Side-chain replacements in a nanobody designed against ribosomal protein uS19

The target was small ribosomal subunit protein uS19.

Target sequence: MSLEIPPEWKNFKYRGKSIDELLNMPMDEFIKLLPSRQRRSLKRGFTDAQRHLLEKVRKYRREGKFNKTIKTHVRNLVILPELIGLKMAVYNGKEFVEFTVTPEMIGHYLGEYSITTKKVEHGEPGLKATRSSLFLAMKG

Starting nanobody, numbered sequentially like the target: EVQLVESGGGLVQAGGSLRLSCAASGSISSILYTGWYRQAPGKQRVVVASISRLGTTYYSNSVKGRFTISRDNAKNTVYLQMNSLKPEDTAVYYCWLQTVFPILYWGQGTQVTVSS

Predicted structure:
Amino acid sequence: MSLEIPPEWKNFKYRGKSIDELLNMPMDEFIKLLPSRQRRSLKRGFTDAQRHLLEKVRKYRREGKFNKTIKTHVRNLVILPELIGLKMAVYNGKEFVEFTVTPEMIGHYLGEYSITTKKVEHGEPGLKATRSSLFLAMKG
Amino acid sequence: EVQLVESGGGLVQAGGSLRLSCAASGSISSILYTGWYRQAPGKQRVVVASISRLGTTYYSNSVKGRFTISRDNAKNTVYLQMNSLKPEDTAVYYCWLQTVFPILYWGQGTQVTVSS
């Protein structure tokens, strides 16, 4: 049994790098492609919770387990190339929000794709959706 | 589409060695892991070994220390060196490949028979 890789993923580039280039890149080189906030976060290293999540992903992959949804409360992990294609369920304070990690999510945080569905209160300064947040709201 | 072709199986005496090869055809992109499963008669398919895109290896306890997985990226080929073979290693060995998607490709299998 196999599923086809979407054609648009074959042509995807992040800062000039293809998915294959990103997957084969050392972390030190990948960090240089990120915005400054994400770069500083990765240079500090992973928290215990982030490390545990990454090890769970790697265990499933190395054992040939491929179609499980991965539930997590971790929201502040920068999306790495090795997460592409995974089905994630990230907690938003009320529920787990499911999504598939796509190449355009690289460099963003997991929590950006697990937004709350709560109504914006009248009179609050309007939250301008970022392109990524807008896409999630339109998809959802 | 990715196609996997295994070779190198056969009949060998206990204590002997075999080297399995798995050639992947086509443009292989976004590979995260490749490895081997085996299936003995009447039993479920079980993982034997795997190797990540960065070269990190995993072995099941039943083969650790006796089998070695390796990869030649230039040839899109993965190898399983099987030493100190035992009758219990008799099985059909399948090559597998996992891409960045949760997609698993399988070969058609190669028979390994270890006689006492």
């Amino acid at each position: 049994m196999s599923l086809e890789i979407p054609p648009e993923w074959k042509n995807f580039k992040y800062r000039g790098k293809s998915i294959d280039e990103l997957l084969n890149m050392p972390m030190d080189e990948f960090i240089k492609l990120l915005p400054s906030r994400q770069r500083r976060s990765l240079k500090r290293g992973f928290t215990d919770a982030q490390r545990h999540l990454l090890e769970k992903v790697r265990k499933y992959r190395r054992e040939g387990k491929f179609n499980k949804t991965i539930k997590t409360h971790v929201r502040n992990l920068v999306i790495l190339p090795e997460l592409i294609g995974l089905k994630m369920a990230v907690y938003n304070g009320k529920e787990f929000v499911e999504f598939t990690v796509t190449p355009e999510m690289i460099g963003h945080y997991l929590g950006e794709y697990s937004i709350t569905t709560k109504k914006v209160e009248h009179g609050e300064p309007g939250l301008k959706a970022t392109r990524s947040s807008l896409f999630l709201a339109m998809k959802g | 589409e990715v196609q996997l072709v295994e070779s190198g199986g056969g009949l060998v005496q206990a204590g002997g060695s075999l080297r399995l090869s798995c050639a992947a055809s086509g443009s292989i992109s976004s590979i995260l892991y490749t490895g081997w499963y085996r299936q003995a008669p009447g039993k479920q398919r079980v993982v034997v070994a795997s190797i990540s895109r960065l070269g990190t290896t995993y072995y099941s306890n039943s083969v650790k220390g006796r089998f070695t997985i390796s990869r030649d990226n230039a040839k899109n080929t993965v190898y399983l060196q099987m030493n100190s073979l035992k009758p219990e290693d008799t099985a059909v060995y399948y090559c597998w490949l996992q891409t960045v998607f949760p997609i698993l490709y399988w070969g058609q299998g190669t028979q390994v028979t270890v006689s006492s």

All structures and outcomes here came from computation, and none was measured in an experiment.

1. The first mutant changed nanobody Ser29 to Phe in CDR1 and Tyr58 to Phe in CDR2. Neither old residue had assignable contacts, since the starting design could not be placed reliably. Against that baseline, the pair raised predicted affinity and became the current lead. Phe29 rested against target Lys10 and Phe58 against target Arg62, plausibly covering the hydrocarbon stems of these long side chains.

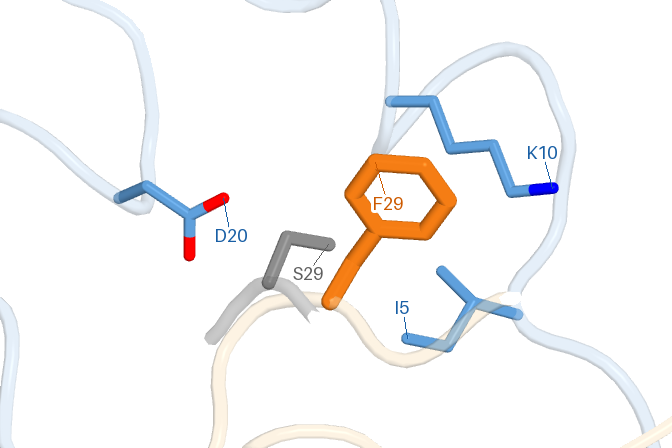
Ser29 to Phe near target Ile5, Lys10 and Asp20, with the old side chain gray, the new one orange and target residues blue. In every panel, a dashed line is a polar contact in that particular model; the text counts only contacts that most of the models share.

2. Phe29 to Ser was combined with Leu32 to Tyr in CDR1. Phe29 had touched target Lys10, and Leu32 target Leu23 and Arg61. Versus the current lead, this mutant was predicted to bind worse. Its position became uncertain, perhaps through lost nonpolar surface at 29 or added bulk at 32.

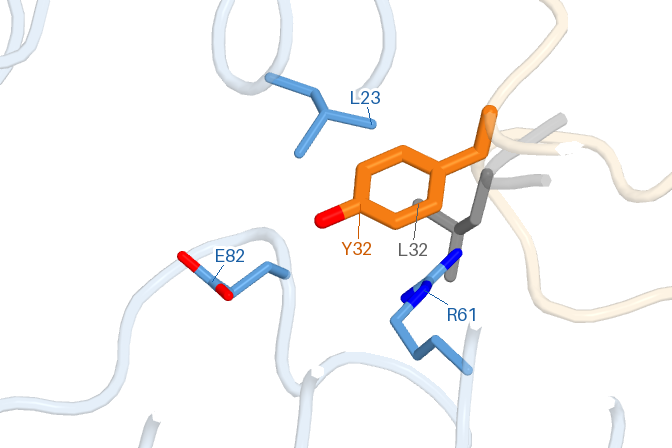
Leu32 to Tyr beside target Leu23, Arg61 and Glu82.

3. Next came Leu32 to Ala and, in CDR3, Tyr105 to Met. Leu32 lay against target Leu23 and Arg61, while Tyr105 only grazed target Ser2 and Leu3. These replacements produced much weaker predicted binding, with no dependable placement. Alanine may have been too short to span leucine's two partners.

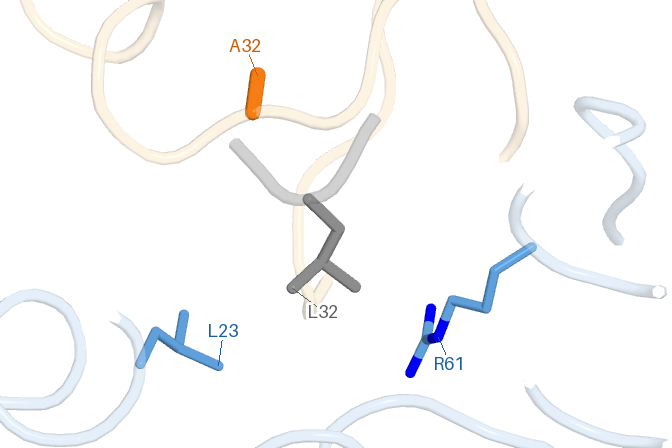
Leu32 to Ala, laid onto the earlier pose, with target Leu23 and Arg61.

4. Ser27 to Phe in CDR1 accompanied Arg53 to Asn in CDR2. Ser27 had brushed target Lys10; Arg53 had a salt bridge to target Asp20, packing on Leu23 and a hydrogen bond to Asn24. The mutant was expected to bind far less tightly than the current lead. No clear pose emerged. Asparagine lacked arginine's reach and charge, though the new ring at 27 could also have interfered.

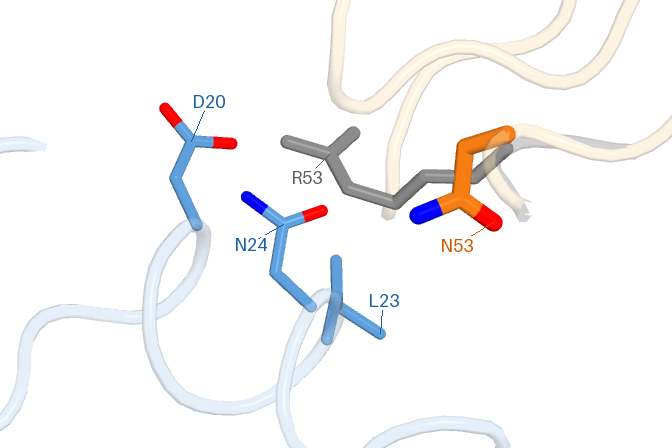
Arg53 to Asn, superposed on the earlier pose, with target Asp20, Leu23 and Asn24.

5. This mutant carried Ser27 to Val, at the fringe near target Lys10, and Tyr33 to Trp, where the CDR1 tyrosine met target Arg61 and Arg62. With the current lead as the baseline, the pair sharply lowered predicted affinity. The complex was no longer well defined, possibly because tryptophan was too large for the space beside the arginines.

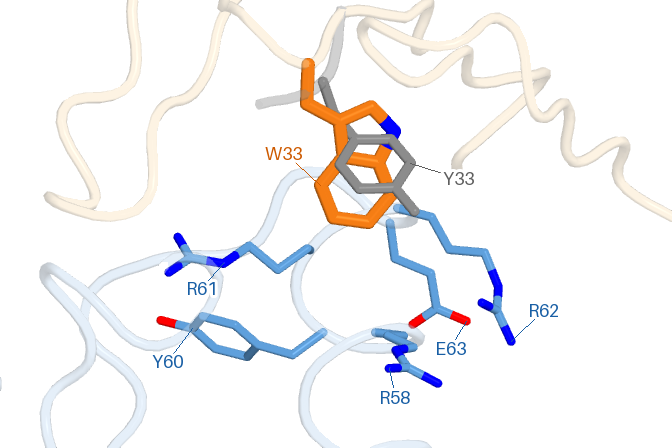
Tyr33 to Trp, laid onto the earlier pose, near target Arg58, Arg61 and Arg62.

6. Leu32 to Asp was paired with Leu54 to Tyr in CDR2. The leucines had touched target Leu23 and Arg61, and target Asn24, respectively. Versus the current lead, modelled binding was far worse, and no reliable pose remained. Placing a charge against target Leu23 may have been costly despite the nearby arginine.

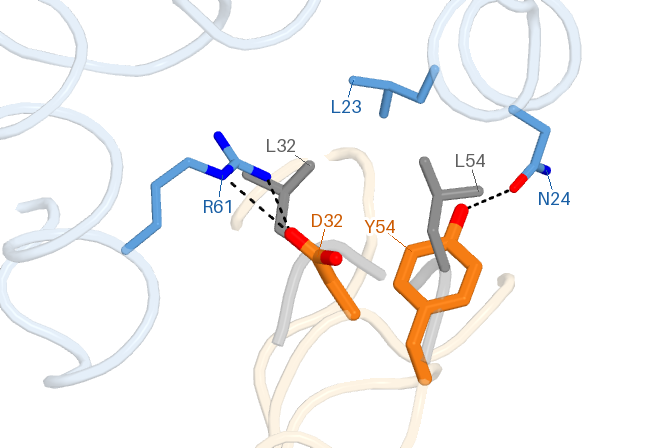
Leu32 to Asp and Leu54 to Tyr near target Leu23, Asn24 and Arg61.

7. Ser30 to Gly in CDR1 came with Leu54 to Arg. Ser30 had hydrogen-bonded to target Asp20 through both backbone and side chain, and Leu54 had rested on target Asn24. The result was tighter predicted binding, and the mutant became the current lead. Gly30 kept the backbone bond, while Arg54 bonded to the backbone of target Leu23, Asn24 and Met25. Nanobody Phe29 gained contact with target Asp20, and Val100 lost target Leu23. Arginine's several donors probably suited the carbonyls exposed at the end of this target helix.

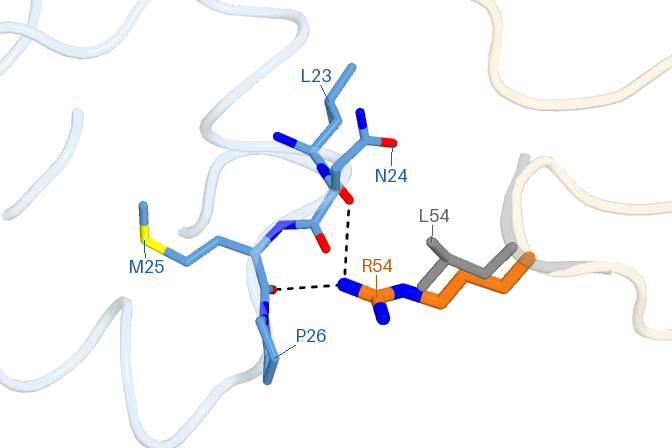
Leu54 to Arg beside target Leu23, Asn24, Met25 and Pro26.

8. Phe29 to Met was tested with Tyr105 to Ile. Phe29 now contacted target Ile5, Trp9, Lys10, Ile19 and Asp20, whereas Tyr105 skimmed target Leu3 and Ile5. The mutant was expected to bind about as well as the current lead, which was retained. Met29 kept every partner except Asp20, and Ile105 packed on target Met1 and Leu3. Nanobody Trp106 gained target Met1, while Phe101 lost target Glu4. Position 29 apparently tolerated a large nonpolar side chain without a ring.

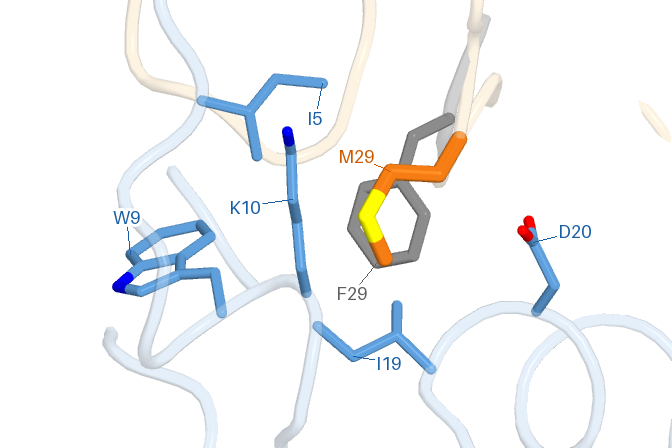
Phe29 to Met among target Ile5, Trp9, Lys10, Ile19 and Asp20.

9. Two neighbors changed, Arg53 to Pro and Arg54 to Ser. Arg53 had engaged target Asp20, Leu23 and Asn24, and Arg54 the target backbone from Leu23 to Met25. Relative to the current lead, the pair greatly lowered predicted affinity and left the placement unresolved. Much of the loop's hydrogen bonding was presumably lost, and proline may have distorted it.

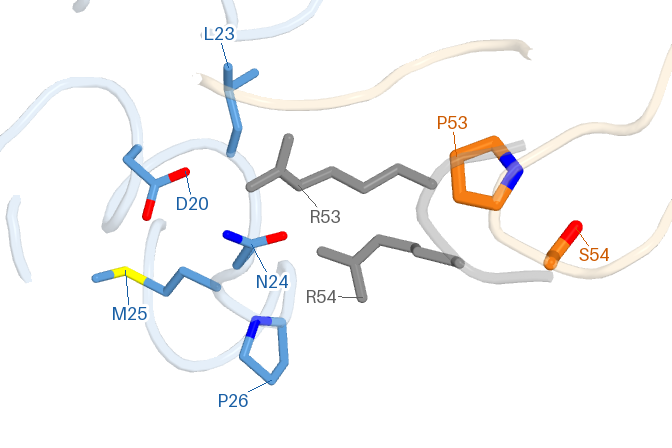
Arg53 to Pro and Arg54 to Ser near target Asp20 and Leu23 through Pro26.

10. Tyr33 to Asn was joined by Thr99 to Ser in CDR3. Tyr33 had packed on target Arg61 and Arg62, with Thr99 lightly touching target Ile5 and Arg61. Versus the current lead, the mutant was predicted to bind much worse. It had no trustworthy pose, perhaps because a small amide could not replace a flat ring against the arginines.

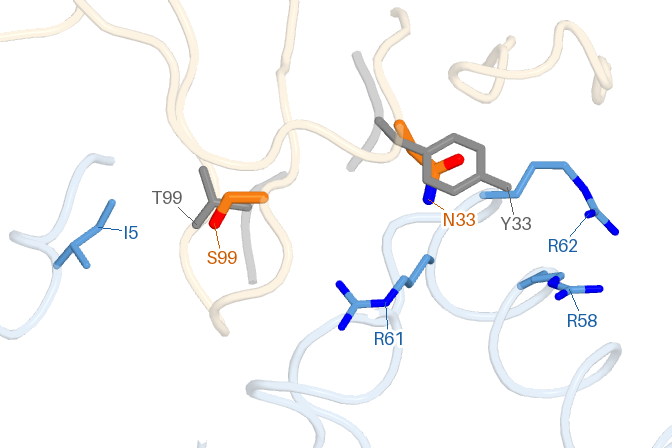
Tyr33 to Asn and Thr99 to Ser near target Ile5, Arg58, Arg61 and Arg62.

11. Arg53 to Thr was combined with Leu104 to Val in CDR3. Arg53 had held target Asp20, Leu23 and Asn24, and Leu104 had touched target Phe66. These replacements produced tighter modelled binding and were carried forward. The pose shifted: Thr53 bonded to the backbone of target Leu23, and Val104 stayed on target Phe66. Nanobody Leu32 gained target Glu82, Arg54 gained a bond to the target's Leu22 backbone, and framework Tyr37 switched its bond from the backbone of target Gly64 to that of Arg62. Nanobody Tyr33 and Val47 lost target Arg62 and Glu63, respectively. The smaller side chains may have allowed a fit that outweighed the lost Asp20 salt bridge.

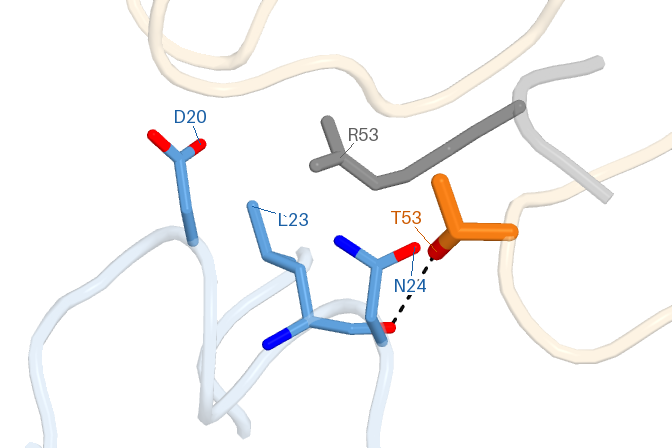
Arg53 to Thr beside target Asp20, Leu23 and Asn24.

12. Leu32 to Trp came with Phe58 to Ser. Leu32 sat against target Leu23, Arg61 and Glu82, and Phe58 against target Arg62. The mutant was expected to bind far less tightly than the current lead. It could not be placed with confidence; crowding at 32 and lost cover at 58 were both plausible causes.

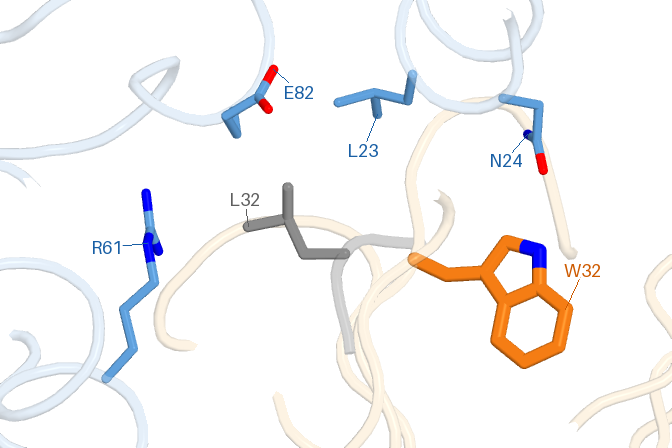
Leu32 to Trp, overlaid on the earlier pose, with target Leu23, Asn24, Arg61 and Glu82.

13. Phe29 to His accompanied Pro102 to Tyr in CDR3. Phe29 had covered the patch around target Ile5, Trp9 and Ile19, and Pro102 had touched target Phe66. Against the current lead, the pair markedly lowered predicted affinity. His29 kept none of that packing and instead hydrogen-bonded to target Asp20. Tyr102 lay on target Gly85 and Leu86, and nanobody Ile103 lost target Leu3. One polar bond was probably poor compensation for the nonpolar contacts given up.

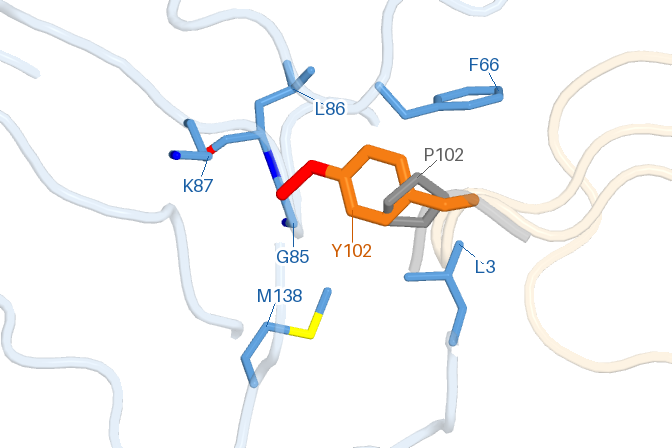
Pro102 to Tyr near target Phe66, Gly85, Leu86 and Lys87.

14. In CDR1, Tyr33 to Phe was paired with Thr34 to Met. Tyr33 rested on target Arg61, while Thr34 had no persistent target contact. Versus the current lead, the mutant was predicted to bind better, and it took over as lead. Phe33 stayed on Arg61, and Met34 likewise made no lasting contact. Nanobody Thr56 gained packing on target Arg58, and the Val100 backbone bonded to target Arg61. The replaced residues' own contacts did not explain the gain, which may have been indirect.

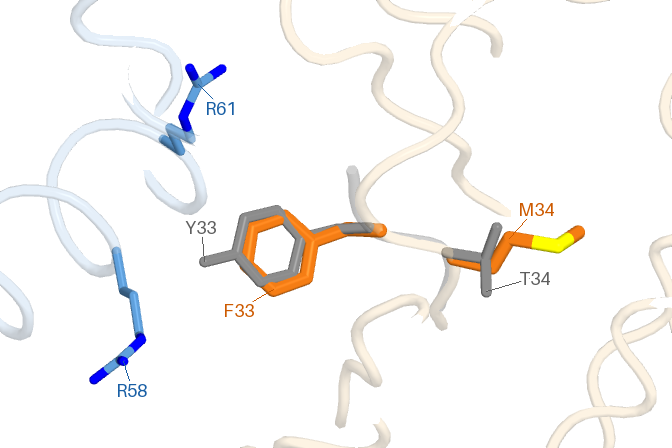
Tyr33 to Phe and Thr34 to Met with target Arg58 and Arg61.

15. Gln98 to Asn and Phe101 to Asn both altered CDR3. Gln98 had hydrogen-bonded to the backbone and side chain of target Arg61 and packed on it and Phe66; Phe101 had covered target Ile5, Trp9 and Ile19. The result was much weaker predicted binding, without a settled pose. Asparagine was probably too short at 98, too polar at 101, or both.

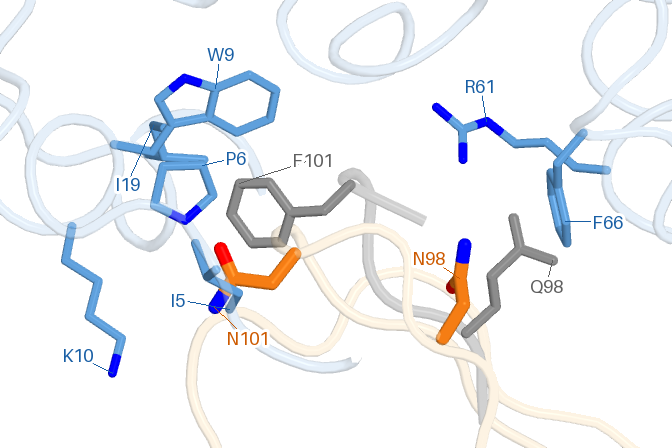
Gln98 to Asn and Phe101 to Asn, laid onto the earlier pose, near target Ile5, Trp9, Ile19, Arg61 and Phe66.

16. Thr53 to Arg was tested with Pro102 to Tyr. Thr53 had bonded to the backbone of target Leu23 and touched Asn24, while Pro102 lay on target Phe66. The mutant was expected to bind far less tightly than the current lead. In a shifted pose, Arg53 only grazed target Asn24, and Tyr102 contacted target Val57, Arg61 and Glu82 through Leu86. Despite gains elsewhere in CDR3, nanobody Phe29, Gly30 and Leu32 lost target Ile19, Asp20 and Glu82, respectively. Since earlier leads had tolerated Arg53, the tyrosine was the likelier cause, perhaps by displacing CDR1.

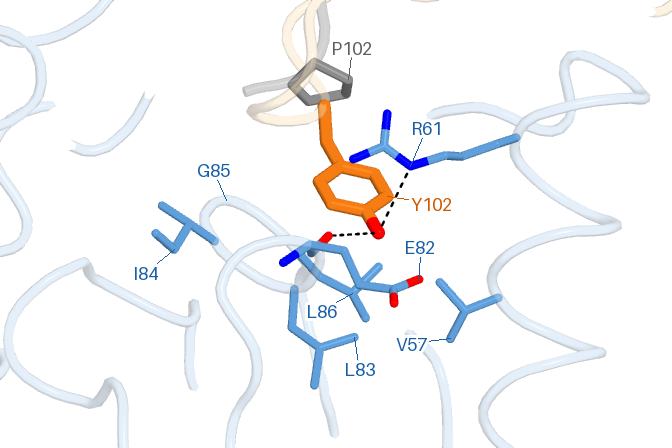
Pro102 to Tyr among target Val57, Arg61 and Glu82 through Leu86.

17. Phe58 to Leu came with Phe101 to Tyr. Phe58 had touched target Arg62, and Phe101 target Ile5, Trp9 and Ile19. With the current lead as the baseline, the pair steeply lowered predicted affinity. The pose moved: Leu58 remained on Arg62, while Tyr101 left Ile19 and lay along target Leu3 through Pro6 and Trp9. Nanobody Thr56 lost target Arg58, and Gln98 and Val100 each lost a hydrogen bond to target Arg61. The added hydroxyl may have fitted poorly in the nonpolar patch, although the effect of Leu58 could not be separated.

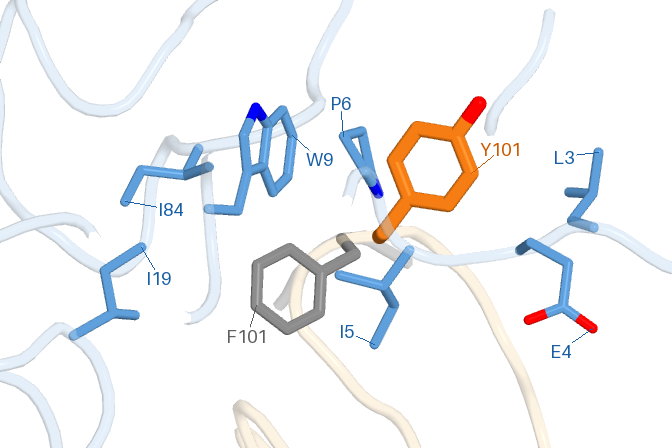
Phe101 to Tyr near target Leu3 through Pro6, Trp9, Ile19 and Ile84.

The best design overall was mutant 14, with a confidently modelled interface and far better predicted binding than the start. It carried Phe29, Gly30, Phe33, Met34, Thr53, Arg54, Phe58 and Val104.

Final nanobody: EVQLVESGGGLVQAGGSLRLSCAASGSIFGILFMGWYRQAPGKQRVVVASISTRGTTFYSNSVKGRFTISRDNAKNTVYLQMNSLKPEDTAVYYCWLQTVFPIVYWGQGTQVTVSS

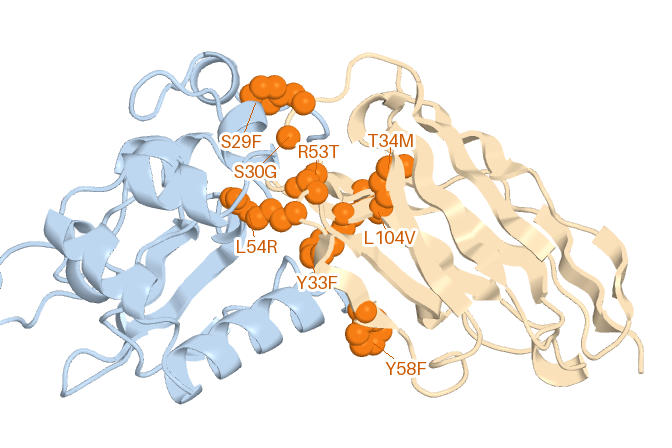
The final complex, with the target pale blue, the nanobody pale orange and side chains differing from the start as orange spheres.

Because replacements came in pairs, preferences at single positions remained inferences. On the target's Ile5, Trp9 and Ile19 patch, the predictions favored large nonpolar nanobody side chains: Phe or Met at 29 and Phe at 101. Around target Arg61 and Arg62, they favored Leu32, phenyl rings at 33 and 58, and hydrogen bonds from Gln98, Tyr37 and the Val100 backbone. The target backbone from Leu22 to Met25 suited hydrogen bonding by a compact Thr53 and a long Arg54, which also formed a salt bridge with target Glu82 in the final design. The Gly30 backbone sufficed for target Asp20, and compact, nonpolar Pro102 and Val104 suited target Phe66.

The predictions argued against polar replacements at nanobody positions 29 and 101, smaller, charged or aromatic substitutes for Leu32, Trp or Asn at 33, loss of the ring at 58, shortening Gln98, and Tyr at 102. Extra contacts were not favored when they came at the expense of the nonpolar patch or the bonds to target Arg61.